The target is N-(5'-phosphoribosyl)anthranilate isomerase from Alphaproteobacteria.

Target sequence (possibly a single domain of the protein): MRVRVKICCIRSREEASMAVAAGADALGLVGPMPSGPGTIAVAEAAAIAASIPPPVAAVFLSAATELPVLEAQLARVRPAAVQLVATCTPSLRAALKRTFPGLRIIQVLHVTGPESLDEAEKACRNSDALLLDSGRPGEDPPRLGGTGEPHDWRIARRIRDRVSLPVFLAGGLRPENVAAAIAAVRPFAVDVCSGVRRDGGLDRHRLCAFLAAAGDAPPA

Starting nanobody, numbered sequentially along the chain: QVQLQESGGGLVQAGGSLRLSCAASGSISNIKAMDWDRQAPGKQRELVATIFRNGGTFYADSVKGRFTISRDNAKNTVYLQMNSLKPEDTAVYYCNALAFLRGGRFKDYWGQGTQVTVSS

Co-folded model of the target and the binder:
Amino acid sequence: MRVRVKICCIRSREEASMAVAAGADALGLVGPMPSGPGTIAVAEAAAIAASIPPPVAAVFLSAATELPVLEAQLARVRPAAVQLVATCTPSLRAALKRTFPGLRIIQVLHVTGPESLDEAEKACRNSDALLLDSGRPGEDPPRLGGTGEPHDWRIARRIRDRVSLPVFLAGGLRPENVAAAIAAVRPFAVDVCSGVRRDGGLDRHRLCAFLAAAGDAPPA
Amino acid sequence: QVQLQESGGGLVQAGGSLRLSCAASGSISNIKAMDWDRQAPGKQRELVATIFRNGGTFYADSVKGRFTISRDNAKNTVYLQMNSLKPEDTAVYYCNALAFLRGGRFKDYWGQGTQVTVSS
């Protein structure tokens, strides 16, 4: 089955248009948060989301953990899905679904080690998908001896095998490694931000290369 | 190996139109996208329009609604129809083809460039 591709950190209608034209399945719109690439104001995320055609999913990323804040953001953006960047309780996710019955919820799980398997099972409750961030945030990848490479993907594969929800694989993906990541993890989808950017902007060549490499990976 | 041959540049008055062509030859079955880029004097090269193998098209905001990229698969040629030209469209226009090689590798090929000059 074809692996889906989410292009994250979309910061303008122009970038959204390029990603859609290239064949992305979902676009990530990063709301306000203390750090991270590609953050945009809620009003701008709403404008971009409205410009995305129906077959392509607008995914709003939020770091908020308070229900009233999330509800205000989601009422404004009206995305197809919310990607919850912070760990959230199943009751919070259930409350979001009650307020927005058509909303899909992607819960982020940072993969740190074997304990992430138990965390994945909790993260599945009242979620529609998991997004596994298998990169090592805050560390220097070149010195880490295989981190962000096959070792990190082994745990992601175990999570994918354990849970029944669709799994998005994220963290350090780029055209040069995404086929290997798909082979190792067999995810429902892959997610990329910096791997398709150059000089801070979405790069058409890297974007096209990423989509082609993901599409050429052997099917599951 | 891909070769690109550009044509159609020239001098035109503001408000006028030009049509650029870029014919691709060689190992063209691996081409996944073709672009037009431009570089004005003293500026960096910028993307103008892209046509992807899937038929999707992208336009920079500065040309959206005025320029149209299209492809003739029988001739392996990509066109840029430029309407309502403005002096700020003056630049050297370059054709680019992004080709995929085996093993997930890729290479892009560039044409020699063609001058477009829009006089007021």

None of these binders has been made or tested, so every structure and every effect on binding is a computed prediction.

## Trial 1: F58K

F58K in CDR2 is predicted to bind far worse than the starting design, our initial reference. The binder's F58 rests against E14, S17 and M18 on a target helix, while the lysine variant has no reliable modelled placement. Lysine might seem a natural partner for E14, but a thin, charged chain is probably a poor replacement for a broad ring lying over methionine.

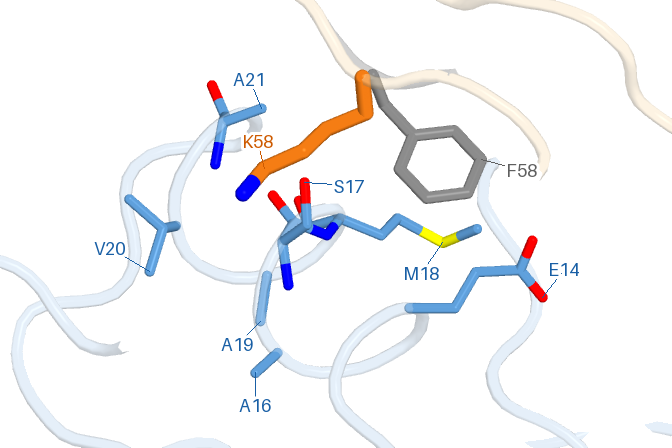
F58K laid onto the earlier design's pose near target E14, S17 and M18, with the old side chain gray, the new one orange and target residues blue. Throughout, dashed lines are the polar contacts of just the one model drawn; only those that persist from model to model count as bonds in the text.

## Trial 2: T50W

T50W, also in CDR2, is expected to reduce affinity sharply. The binder's T50 only grazes target R204, and with tryptophan there the complex cannot be modelled with confidence. A light contact need not mean there is room to spare. Binder residues D35, D37 and L47 already gather around R204, and an indole may simply not fit among them.

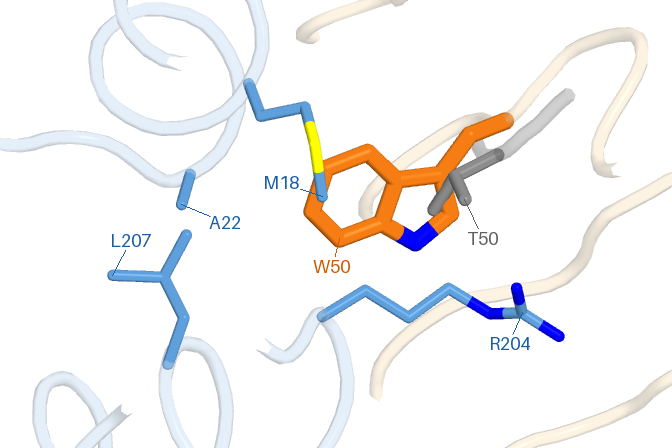
T50W with target residues M18, A22, R204 and L207.

## Trial 3: D35R

With D35R in CDR1, the nanobody is predicted to bind much worse. Its D35 lies against target R204, forms a salt bridge with it and hydrogen-bonds to target H205. The variant yields no trustworthy pose to inspect, but it puts a much longer, positive side chain beside a target arginine. Crowding and repulsion are both plausible causes.

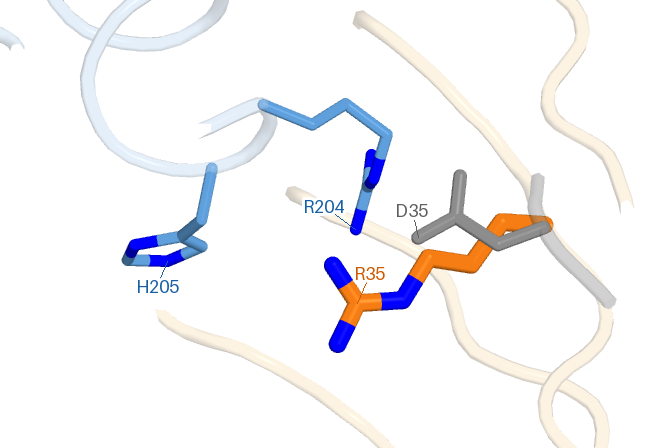
D35R with target residues R204 and H205.

## Trial 4: T57L

T57L in CDR2 is expected to enhance affinity, and it becomes part of the reference. Threonine and leucine both make only marginal contact with target A21, so the contacts do not explain the gain. Replacing a polar, beta-branched residue with leucine could affect how the loop sits, but that is conjecture.

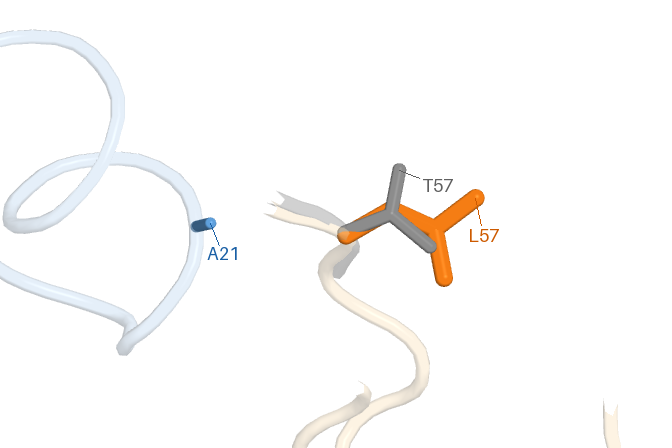
T57L with target residue A21.

## Trial 5: A33F

A33F in CDR1 is predicted to bind worse than the T57L reference. The binder's alanine just brushes target C208, whereas the phenylalanine presses against R204, H205 and C208. Elsewhere in the binder, K32 settles onto C208 and F52 loses its contact with that cysteine. The ring seems to gain its contacts by intruding on space the neighbouring residues already use.

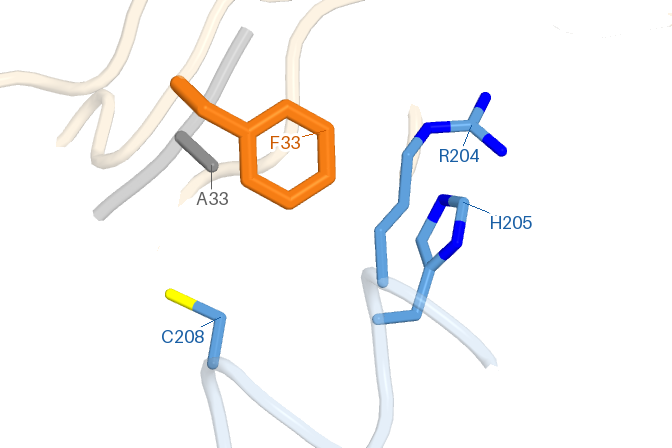
A33F with target residues R204, H205 and C208.

## Trial 6: F52L

F52L in CDR2 is expected to cause a large drop in affinity. The binder's F52 spans two target helices, touching A21 and A22 on one and C208 on the other. With leucine, no dependable binding arrangement emerges. Since leucine is also hydrophobic, the likely requirement is the reach and flat face of the ring, which suit a surface made of such small side chains.

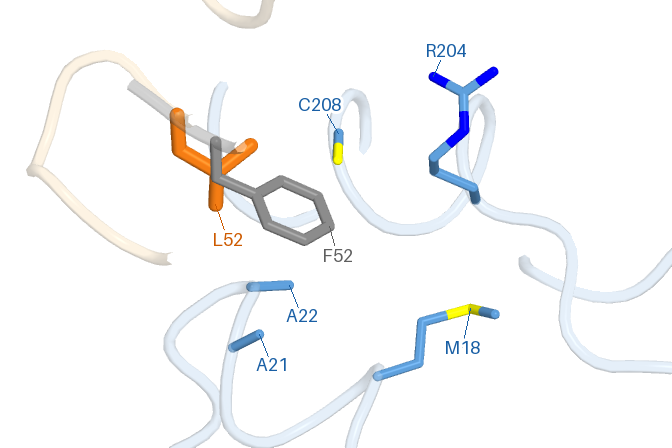
F52L with target residues M18, A21, A22, R204 and C208.

## Trial 7: K32N

K32N in CDR1 leaves predicted affinity about the same, so the reference keeps its lysine. In this reference, binder K32 is only in glancing contact with target C208, and asparagine sits more closely against it. Neither the closer fit nor the loss of positive charge makes an evident difference in this background.

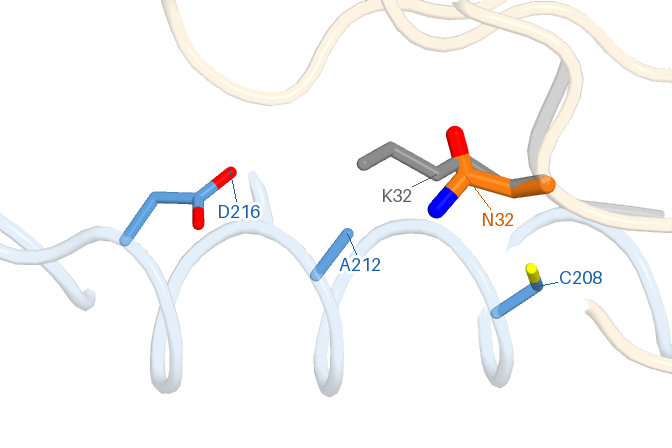
K32N with target residues C208, A212 and D216.

## Trial 8: D35T

D35T is predicted to bind about as well as the reference and is not carried forward. The binder's threonine still lies against target R204, but the aspartate's salt bridge and its hydrogen bond to target H205 are gone. The charge at position 35 therefore looks dispensable, perhaps because binder D37 also pairs with R204.

Binder K32 moves onto target C208 and F52 comes off it, just as with A33F. Here that exchange comes with no net penalty, so it may not be the whole explanation for trial 5.

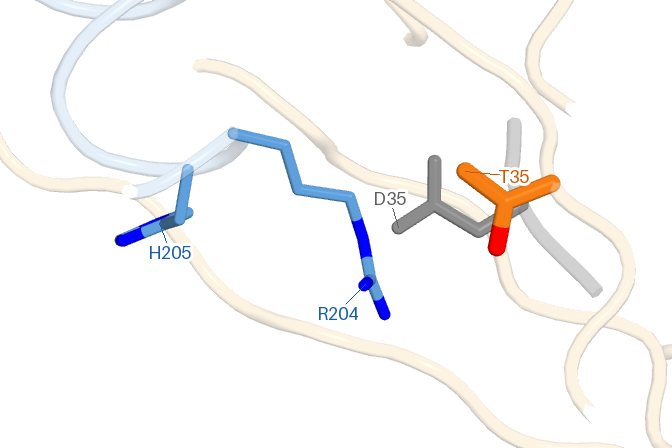
D35T with target residues R204 and H205.

## Trial 9: G104W

A steep loss of affinity is expected from G104W in CDR3. The binder's glycine makes slight contact with P175 in a target loop, and the tryptophan variant cannot be placed reliably. Glycine takes up almost no room and allows backbone angles that other residues resist. Tryptophan could either collide with the target or distort the CDR3 turn.

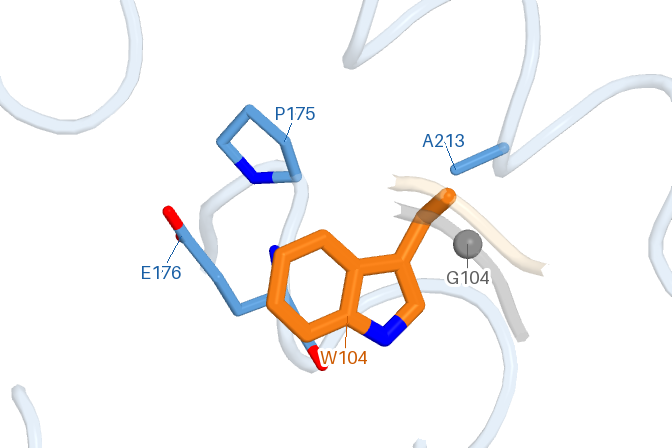
G104W with target residues P175, E176 and A213.

## Trial 10: F58L

F58L is predicted to bind far worse than the reference. In place of the binder ring's contacts with target E14, S17 and M18, the model offers no convincing complex. Unlike lysine, leucine keeps this position nonpolar, so an unwanted charge cannot account for both results. Together they suggest that this stretch of helix needs a broad aromatic surface.

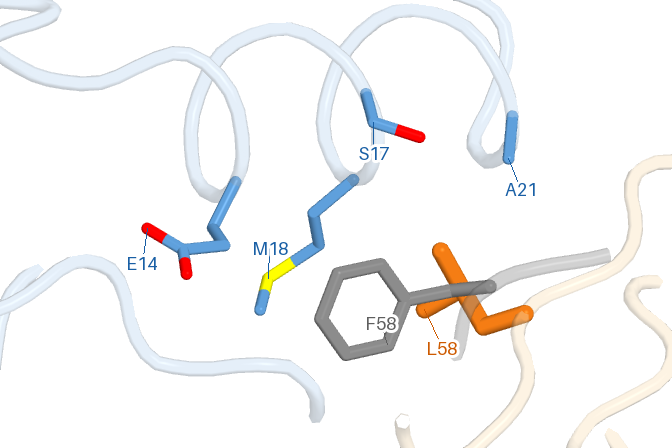
F58L with target residues E14, S17, M18 and A21.

## Trial 11: G56L

G56L in CDR2 is expected to reduce affinity greatly. The binder's G56 only skims target A21, and the leucine variant's pose is too uncertain to interpret. This glycine belongs to the turn that presents binder N54 for a hydrogen bond to the backbone of A21. A side chain here may strain the turn or push it off the helix, even though leucine is favored right next door at 57.

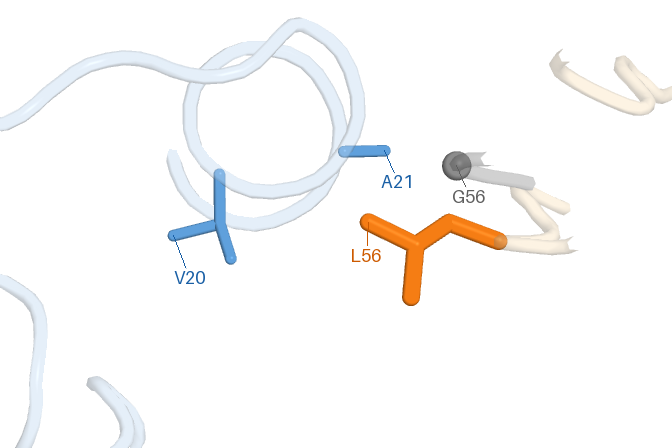
G56L with target residues V20 and A21.

## Trial 12: D35E

Lengthening the acid with D35E gives a design predicted to bind worse. The binder's glutamate keeps the close contact and salt bridge with target R204 but loses the hydrogen bond to H205. Threonine also lacks that bond and is tolerated, so its loss is unlikely to be the full reason. Length fits all the variants better: short aspartate and threonine are accommodated, longer glutamate is penalized, and arginine, longer still and positive, fares worst.

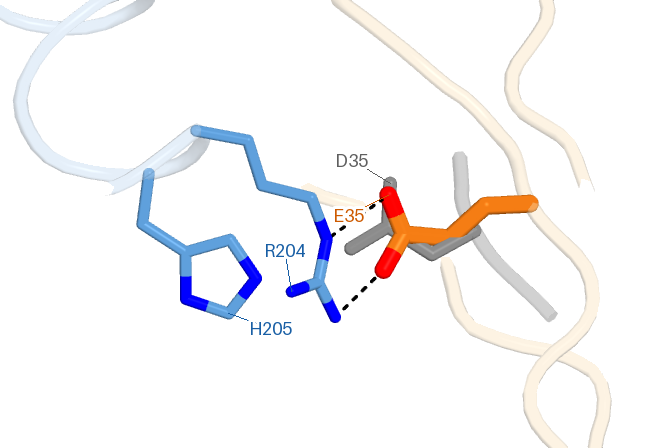
D35E with target residues R204 and H205.

## Trial 13: N96Y

N96Y at the base of CDR3 is expected to reduce affinity. The binder's asparagine hydrogen-bonds to target H205. Tyrosine also makes a hydrogen bond there and adds close contact with the histidine, but binder D108 loses its own contact with H205. The larger ring may be displacing a neighbour in an already well-filled site.

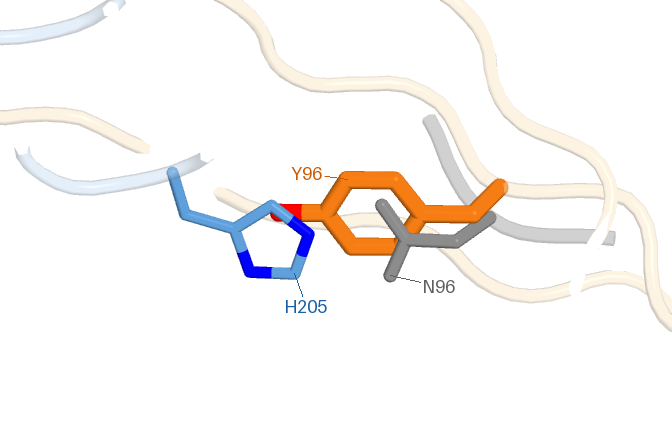
N96Y with target residue H205.

## Trial 14: L98F

L98F in CDR3 is predicted to bind better and joins T57L in the reference. The binder's leucine lies against target H205 and C208. Phenylalanine keeps those contacts and extends to A209, with no contact lost elsewhere. The small side chains of C208 and A209 probably leave a shallow nonpolar surface that a flat ring covers more fully than leucine does.

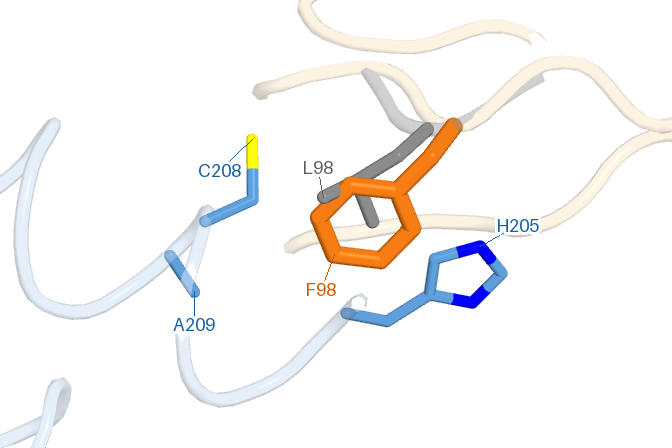
L98F with target residues H205, C208 and A209.

## Trial 15: D108R

D108R in CDR3 is expected to reduce affinity relative to the T57L/L98F reference. In that design, binder D108 hydrogen-bonds to target H205. Arginine also forms a hydrogen bond and lies against the histidine as well, so the contacts alone do not account for the decline. One possibility is that a positive charge is less welcome than an acid near target H205 and R204.

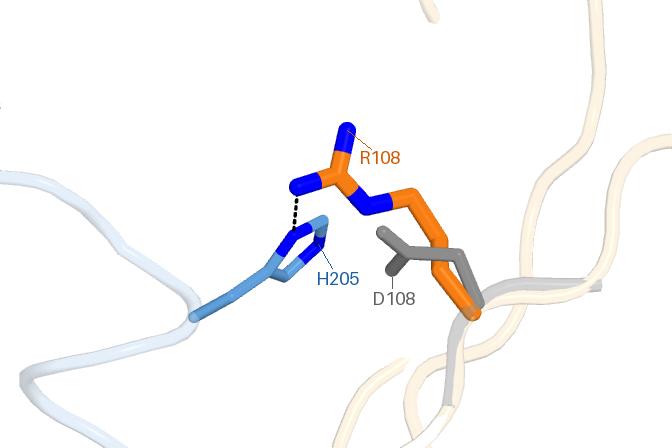
D108R with target residue H205.

## Trial 16: K32N

K32N, this time on the T57L/L98F background, is expected to enhance affinity and is carried forward. The binder's lysine touches target C208 lightly, and asparagine is similarly light on C208 and A212. The clearer changes are in CDR3, where binder F100 gains contact with target A213 and binder F106 with target P175.

The benefit thus looks indirect, with the shorter, neutral residue perhaps letting CDR3 settle further onto the target. The same substitution made no difference before L98F, which suggests that its value depends on its neighbours.

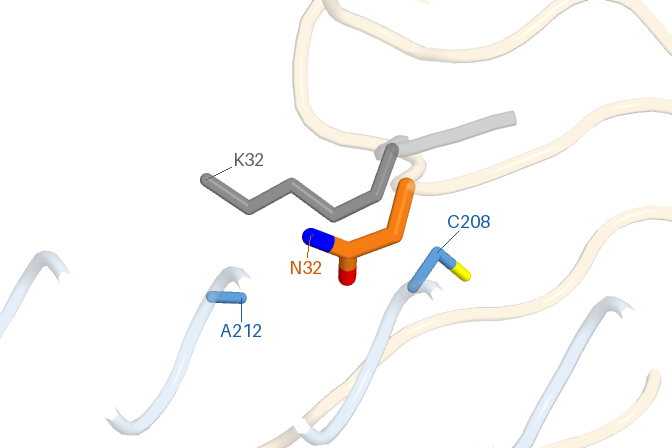
K32N with target residues C208 and A212.

## Trial 17: A33F

A33F is predicted to bind far worse than the K32N/T57L/L98F reference. The binder's alanine is just within reach of target H205 and C208, and the ring again presses into R204, H205 and C208. Binder N32 gains closer contact with C208, and binder F58 with target S17. However, binder D35 and N96 both lose their hydrogen bonds to H205, and F52 loses C208.

In both backgrounds, bulk at position 33 appears to disrupt the surrounding interface. The penalty may be larger now because F98 fills more of the same region.

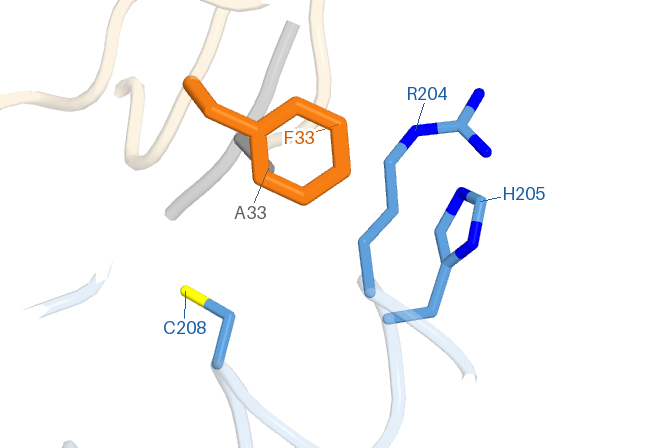
A33F with target residues R204, H205 and C208.

## The best design

The best design overall is K32N/T57L/L98F. It is predicted to bind far better than the starting nanobody, and its interface is modelled with confidence.

Final sequence: QVQLQESGGGLVQAGGSLRLSCAASGSISNINAMDWDRQAPGKQRELVATIFRNGGLFYADSVKGRFTISRDNAKNTVYLQMNSLKPEDTAVYYCNAFAFLRGGRFKDYWGQGTQVTVSS

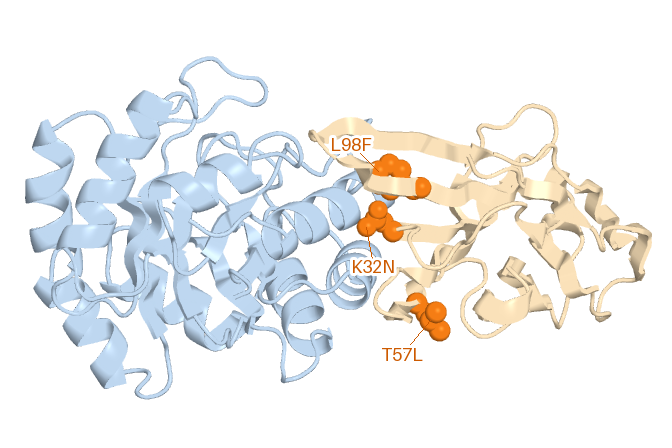
The whole final complex, with the target pale blue, the binder pale orange and the side chains that differ from the start as orange spheres.

## What the predictions favor for this target

The predictions favor aromatic rings over the target's helical surface. Binder F58 covers target E14 and M18, and binder F52 reaches from A21 and A22 across to R204 and C208. Leucine is no substitute at either position. In CDR3, F98 improves on leucine over target H205, C208 and A209. Binder F100 covers target A209, A212 and A213, and binder F106 meets P175, E176 and A209, though neither of these rings was varied.

Around target R204 and H205, the predictions favor compact polar or acidic side chains. Binder D35 and D37 form salt bridges with R204, L47 lies against it, and D35 and N96 hydrogen-bond to H205. Position 35 seems to need shortness more than charge, while asparagine is preferred to tyrosine at 96 and aspartate to arginine at 108. At the other helix, binder N54 and D61 add hydrogen bonds involving backbone atoms, although neither was varied and D61 sits close to the like charge of target E14.

At the binder's periphery, leucine is favored at 57 for reasons the contacts leave open, and asparagine is favored at 32 once F98 is present. The substitutions to avoid are those that remove the CDR2 rings, put arginine near target R204 and H205, or add bulk at binder A33, T50, G56 or G104. Those small residues make little contact themselves, but the models suggest that their size lets the rest of the interface fit.